The target was a GIY-YIG domain-containing protein from the Bacteroidota/Chlorobiota group, or possibly one domain of it. The binder, a nanobody, covered a site made of strands, flanking helices and loops, and the N-terminus.

Target sequence: MHFVYILFSEKYNRHYTGLTSNLDQRLHEHNSGQNKSTKPYKPWKIIHFESFTTRLEARQKEIYFKSGIGREKIKEFHNIKLKDY

Starting nanobody: QVQLVETGGGLVQPGGSLRLSCTASGFTSGRYDDNWVRQAPGKGLEWLSGILTFLNLISYADSVKGRFTISRDNAKNTLYLQMNSLQPDDTAVYFCARIVFYREGGGRQAKEYWGQGTQVTVSS

All structures were modelled, and effects on binding were computed rather than measured. Numbering runs sequentially along each chain, without an antibody scheme, and residues are the nanobody's unless marked as the target's.

Initially, CDR2 and framework W47 lay along the strand around target F49. CDR3 covered target M1 and F3, while R31 in CDR1 and R108 in CDR3 formed salt bridges with target D24. Each design was built on and compared with the baseline, the best design so far.

## Design 1: G50A, I51F

The CDR2 pair G50A and I51F ranked far worse than the starting nanobody. G50 had grazed target F49, and I51 had rested on target Y85. The variant could not be placed reliably, so crowding by the larger side chains is only a guess.

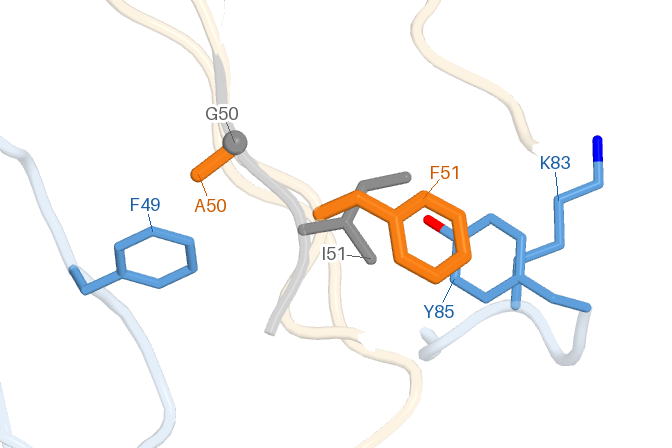
G50A and I51F overlaid on the earlier pose near target F49, K83 and Y85, with old side chains gray, new ones orange and target residues blue. In every panel, a dashed line is a polar contact in that particular model; only those that persist from model to model count as bonds in the text.

## Design 2: Y32S, F54Y

Y32S with F54Y left the ranking about unchanged. Position 32 in CDR1 made no consistent contact before or after, and either ring at 54 in CDR2 only brushed target D24, which may explain the indifference. Neither mutation was kept.

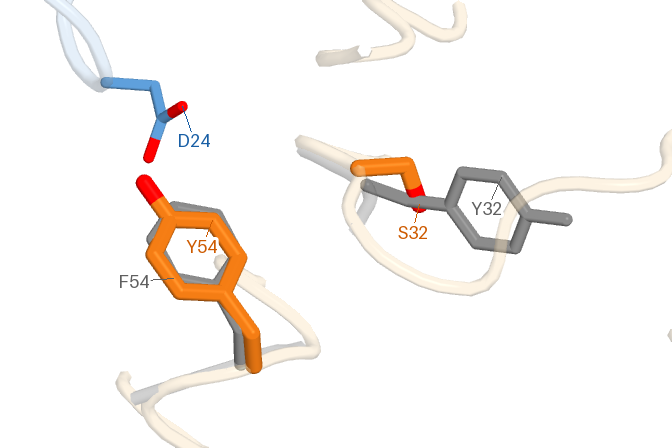
Y32S and F54Y with target D24.

## Design 3: S29Y, D33T, A110V

Together, S29Y, D33T and A110V were predicted to improve binding and became the baseline. Position 29 still had no stable partner, and V110 in CDR3 met target N22 as alanine had. In CDR1, T33 touched target F3 less than D33 had. Removing a charge beside that ring may have helped, but no added contact explained the gain.

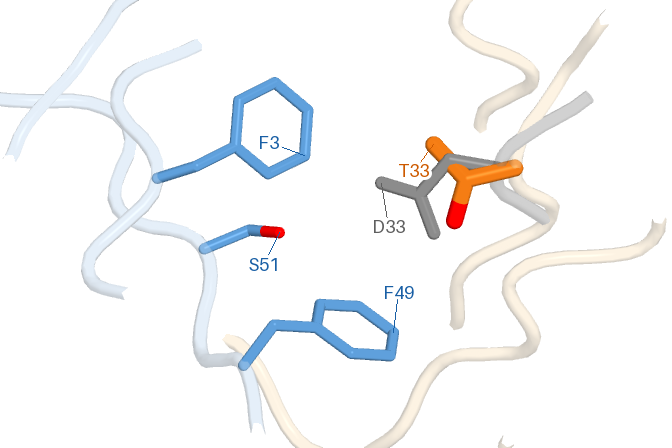
D33T near target F3, F49 and S51.

## Design 4: G50L, R108T

G50L and R108T came out far behind in the prediction, with no dependable pose. R108 had paired with target D24 and leaned on target Q25, and threonine cannot supply that charge. As in design 1, a side chain at 50 may have crowded target F49, though neither design isolated it.

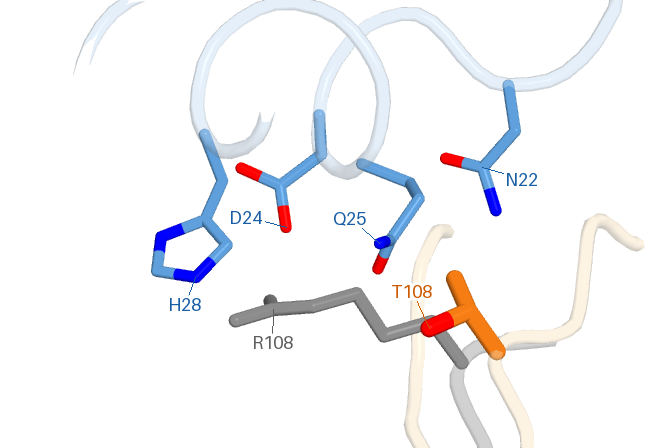
R108T overlaid on the earlier pose near target N22, D24, Q25 and H28.

## Design 5: F54Y, V110P

Combining F54Y with V110P ranked better, and both were carried forward. Y54 now packed against target D24 and hydrogen-bonded to it, while P110 reached target S21 as well as N22. R103 replaced R108 in the salt bridge to target D24, N35 bonded to target S51, and T33 settled on target F49. Since F54Y brought no gain in design 2, it may have needed these new surroundings, perhaps including a proline-stiffened CDR3.

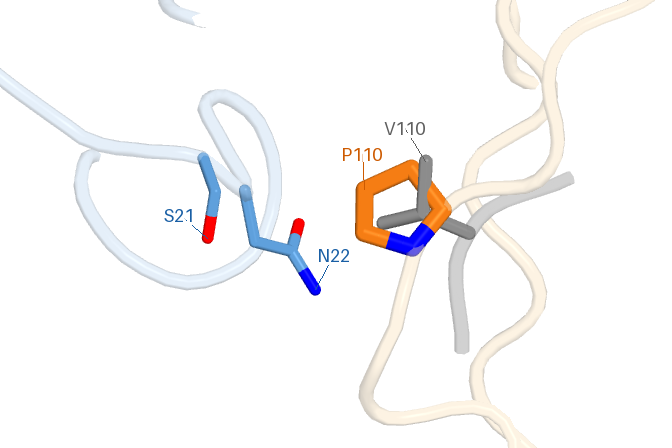
V110P beside target S21 and N22.

## Design 6: Y54H, P110A

Y54H plus P110A was predicted to impair binding. The shorter histidine lost the hydrogen bond to target D24, and alanine merely skimmed target S21 where proline had covered target S21 and N22. Either loss could have been responsible.

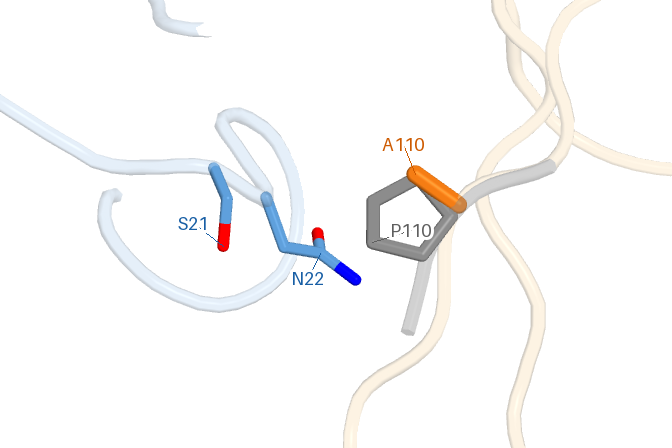
P110A beside target S21 and N22.

## Design 7: S59Q

On its own, S59Q in CDR2 ranked worse. Serine had hydrogen-bonded to target H48 and the backbone of target F49. Glutamine kept the first bond but moved the second to target I47, while T33 and W47 came off target F49. The longer side chain probably fitted less snugly against the strand.

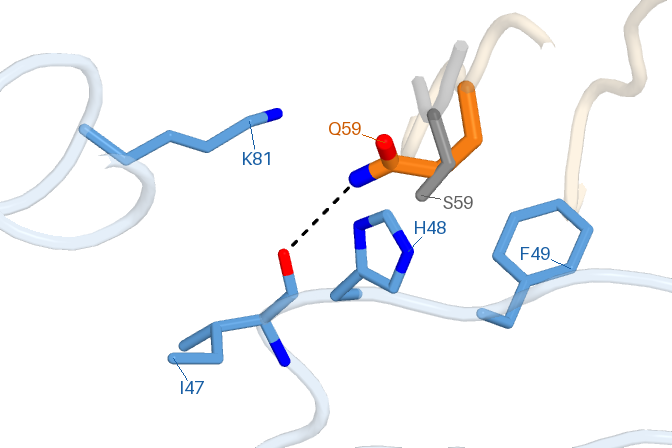
S59Q with target I47, H48, F49 and K81.

## Design 8: R31S, L52W, E112T

R31S, L52W and E112T came out behind in the prediction. In CDR2, W52 kept leucine's contacts and added target D24 and L27, but Y54 lost its hold on target D24. S31 offered that aspartate a hydrogen bond in place of a salt bridge, and T112 in CDR3 lost the bond to the backbone of target M1. The extra packing apparently did not repay the polar losses.

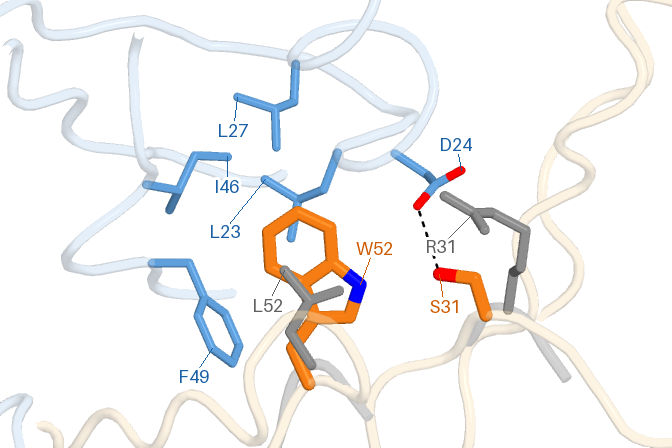
L52W and R31S with target L23, D24, L27, I46 and F49.

## Design 9: T33N, L52W, R103W

With T33N, L52W and R103W, the nanobody ranked far worse. W103 gave up the salt bridge to target D24 and found no lasting partner, although R108 resumed that pairing. Position 33 moved from target F49 to F3, and position 52 from target I46 to F3. F101 also left target N22 and L23, suggesting that the added bulk disturbed neighbouring packing.

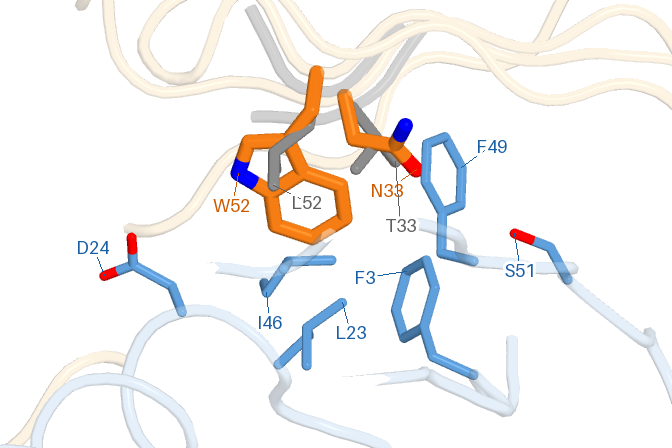
L52W and T33N with target F3, L23, I46 and F49.

## Design 10: R31N, L57K

R31N and L57K were predicted to impair binding severely, and no convincing complex emerged. R31 had paired with target D24, and L57 in CDR2 had lain across target I46 through F49. Losing a salt bridge and putting a charge on a largely nonpolar patch are both plausible causes.

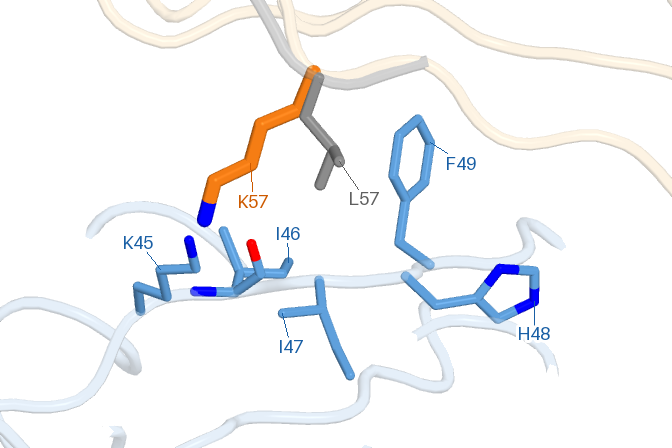
L57K overlaid on the earlier pose along target K45 through F49.

## Design 11: I51D, L55W

The CDR2 mutations I51D and L55W came out about level with the baseline and were not kept. Position 51 remained at the fringe of target F49. W55 turned leucine's glancing contacts into packing on target D24, L27 and I46, but Y54 disengaged from target D24, so gain and loss may have cancelled.

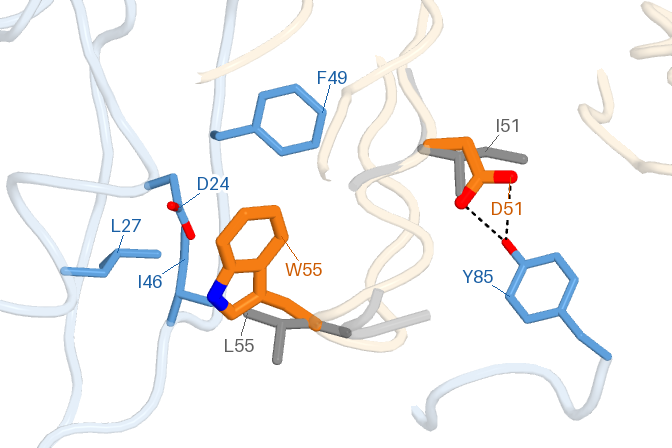
L55W and I51D with target D24, L27, I46, F49 and Y85.

## Design 12: S59I

The single mutation S59I ranked far worse. Isoleucine still lay against target H48 and F49, but both hydrogen bonds vanished, the pose shifted, and N35 lost its bond to target S51. Taken with S59Q, this suggested that the position needed both small size and a hydrogen-bonding group.

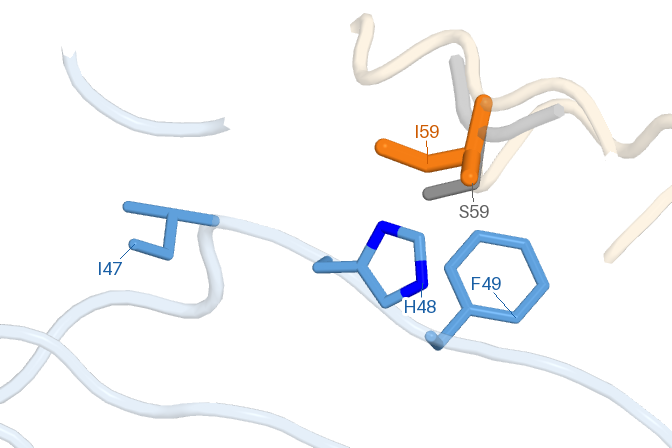
S59I against target I47, H48 and F49.

## Design 13: T33D, Y54F

Two reversions, T33D and Y54F, fell far behind in the prediction. F54 stayed against target D24 but had no hydroxyl to bond with it, and D33 put a carboxylate where threonine had met target F49. Burying that charge may have been costly, consistent with design 3, but its effect could not be separated from that of Y54F.

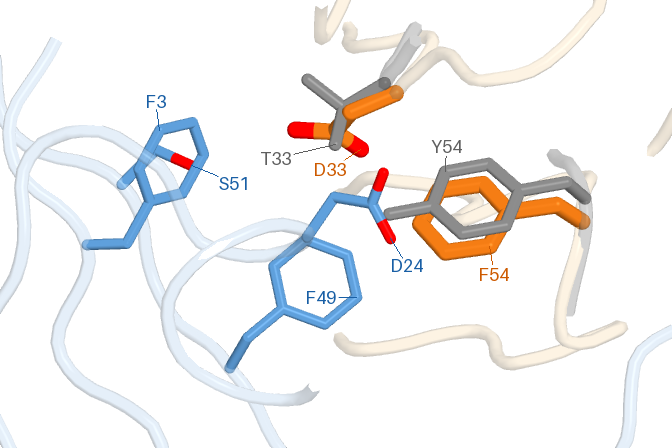
T33D and Y54F with target F3, D24, F49 and S51.

## Design 14: F101W, E112M

In CDR3, F101W and E112M were predicted to impair binding greatly. F101 had nestled among target F3, N22, L23 and D24; tryptophan gained a hydrogen bond to target N22 but left target L23. M112 touched target M1 without glutamate's backbone bond, and R103 lost its salt bridge. The larger ring and the missing polar anchor may both have unsettled the loop.

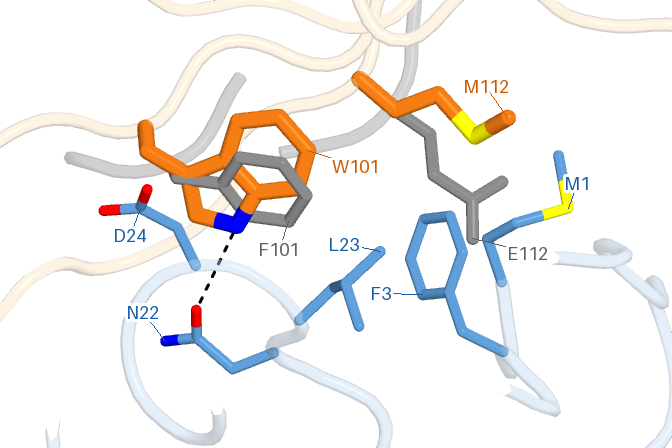
F101W and E112M with target M1, F3, N22, L23 and D24.

## Design 15: L57V

L57V alone came out ahead in the prediction and joined the baseline. Valine retained target I46, I47 and F49 but dropped target H48, and W47 came off target F49. These losses do not explain the gain, although a compact, beta-branched side chain may sit more comfortably along the strand.

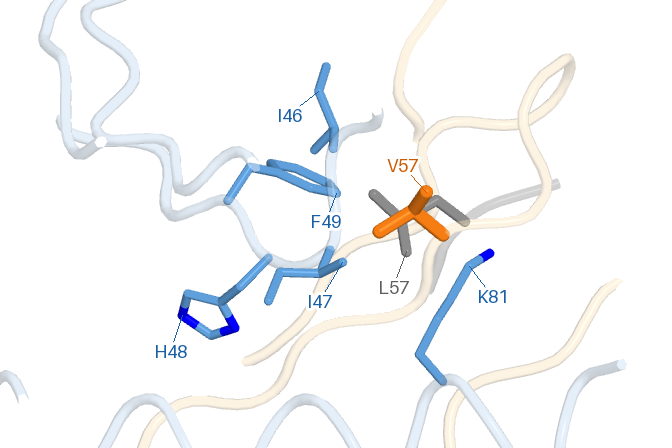
L57V with target I46 through F49 and K81.

## Design 16: T33S, N35W

T33S and N35W in CDR1 ranked about the same, leaving the baseline in place. W35 exchanged the hydrogen bond to target S51 for packing on target M1, F3 and S51, while S33 loosened from target F49 and I99 left target F3. The large ring seemed mainly to redistribute contacts.

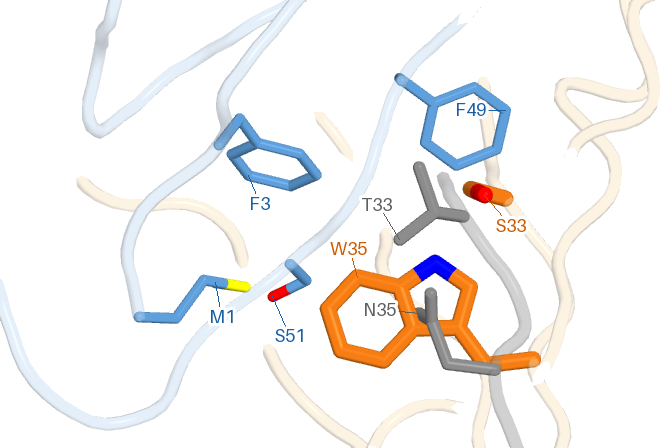
N35W and T33S with target M1, F3, F49 and S51.

## Design 17: V57L, Q109K, P110A

V57L, Q109K and P110A together ranked far worse. L57 regained target H48 but undid a favourable mutation. K109 brushed target N22, where glutamine had made no stable contact, while A110 lost proline's packing there and R103 parted from target D24. As in design 6, removing proline may have loosened CDR3.

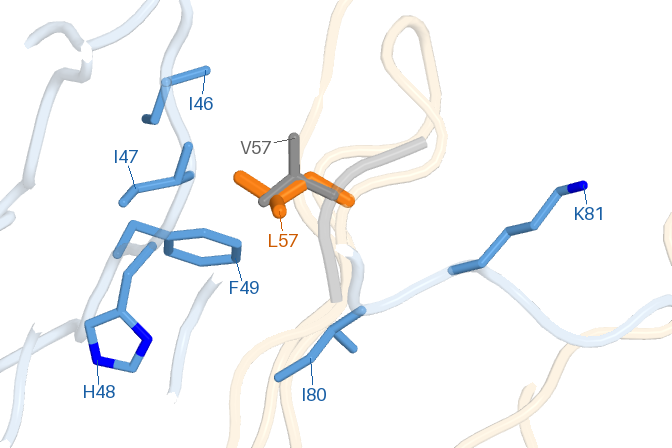
V57L with target I46 through F49, I80 and K81.

## The final design

Design 15 was the best overall, carrying S29Y, D33T, F54Y, L57V and A110P, the last by way of valine. It ranked far better than the start, with a confidently predicted interface.

Final sequence: QVQLVETGGGLVQPGGSLRLSCTASGFTYGRYTDNWVRQAPGKGLEWLSGILTYLNVISYADSVKGRFTISRDNAKNTLYLQMNSLQPDDTAVYFCARIVFYREGGGRQPKEYWGQGTQVTVSS

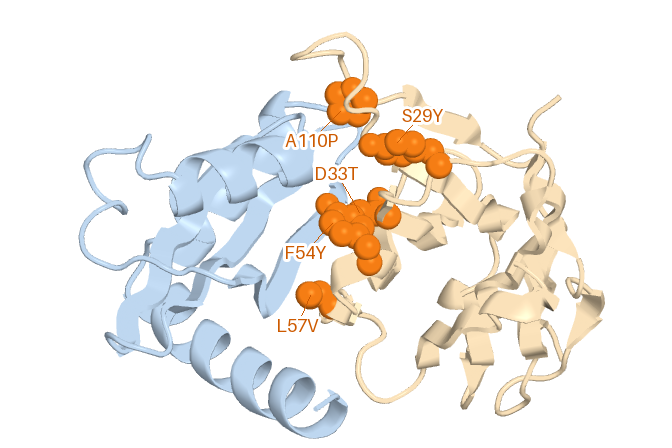
The final complex, with the target pale blue, the nanobody pale orange and side chains changed from the start as orange spheres.

## What the predictions favoured

Along target I46 through F49, the predictions favoured compact side chains. The firmest evidence came from single mutations: hydrogen-bonding serine at 59 beat glutamine and isoleucine, and valine at 57 beat leucine. Combined mutations also pointed to glycine at 50, leucine at 52 and a small, neutral residue at 33.

Around target D24, the preferred arrangement supplied positive charge and hydrogen-bond donors through R31, R103 and Y54. Nearby, F101 packed among target F3 and L23, P110 rested on target N22, and E112 bonded to the backbone of target M1. Framework L45, W47, D62, K65 and W114 also contacted the target but were never varied.

The predictions argued against a long or nonpolar residue at 59 and, less directly, against charge at 33 or 57, enlarging 50, or removing the proline at 110. Added bulk did not pay either: no design that introduced a tryptophan came out ahead, even where it made new contacts.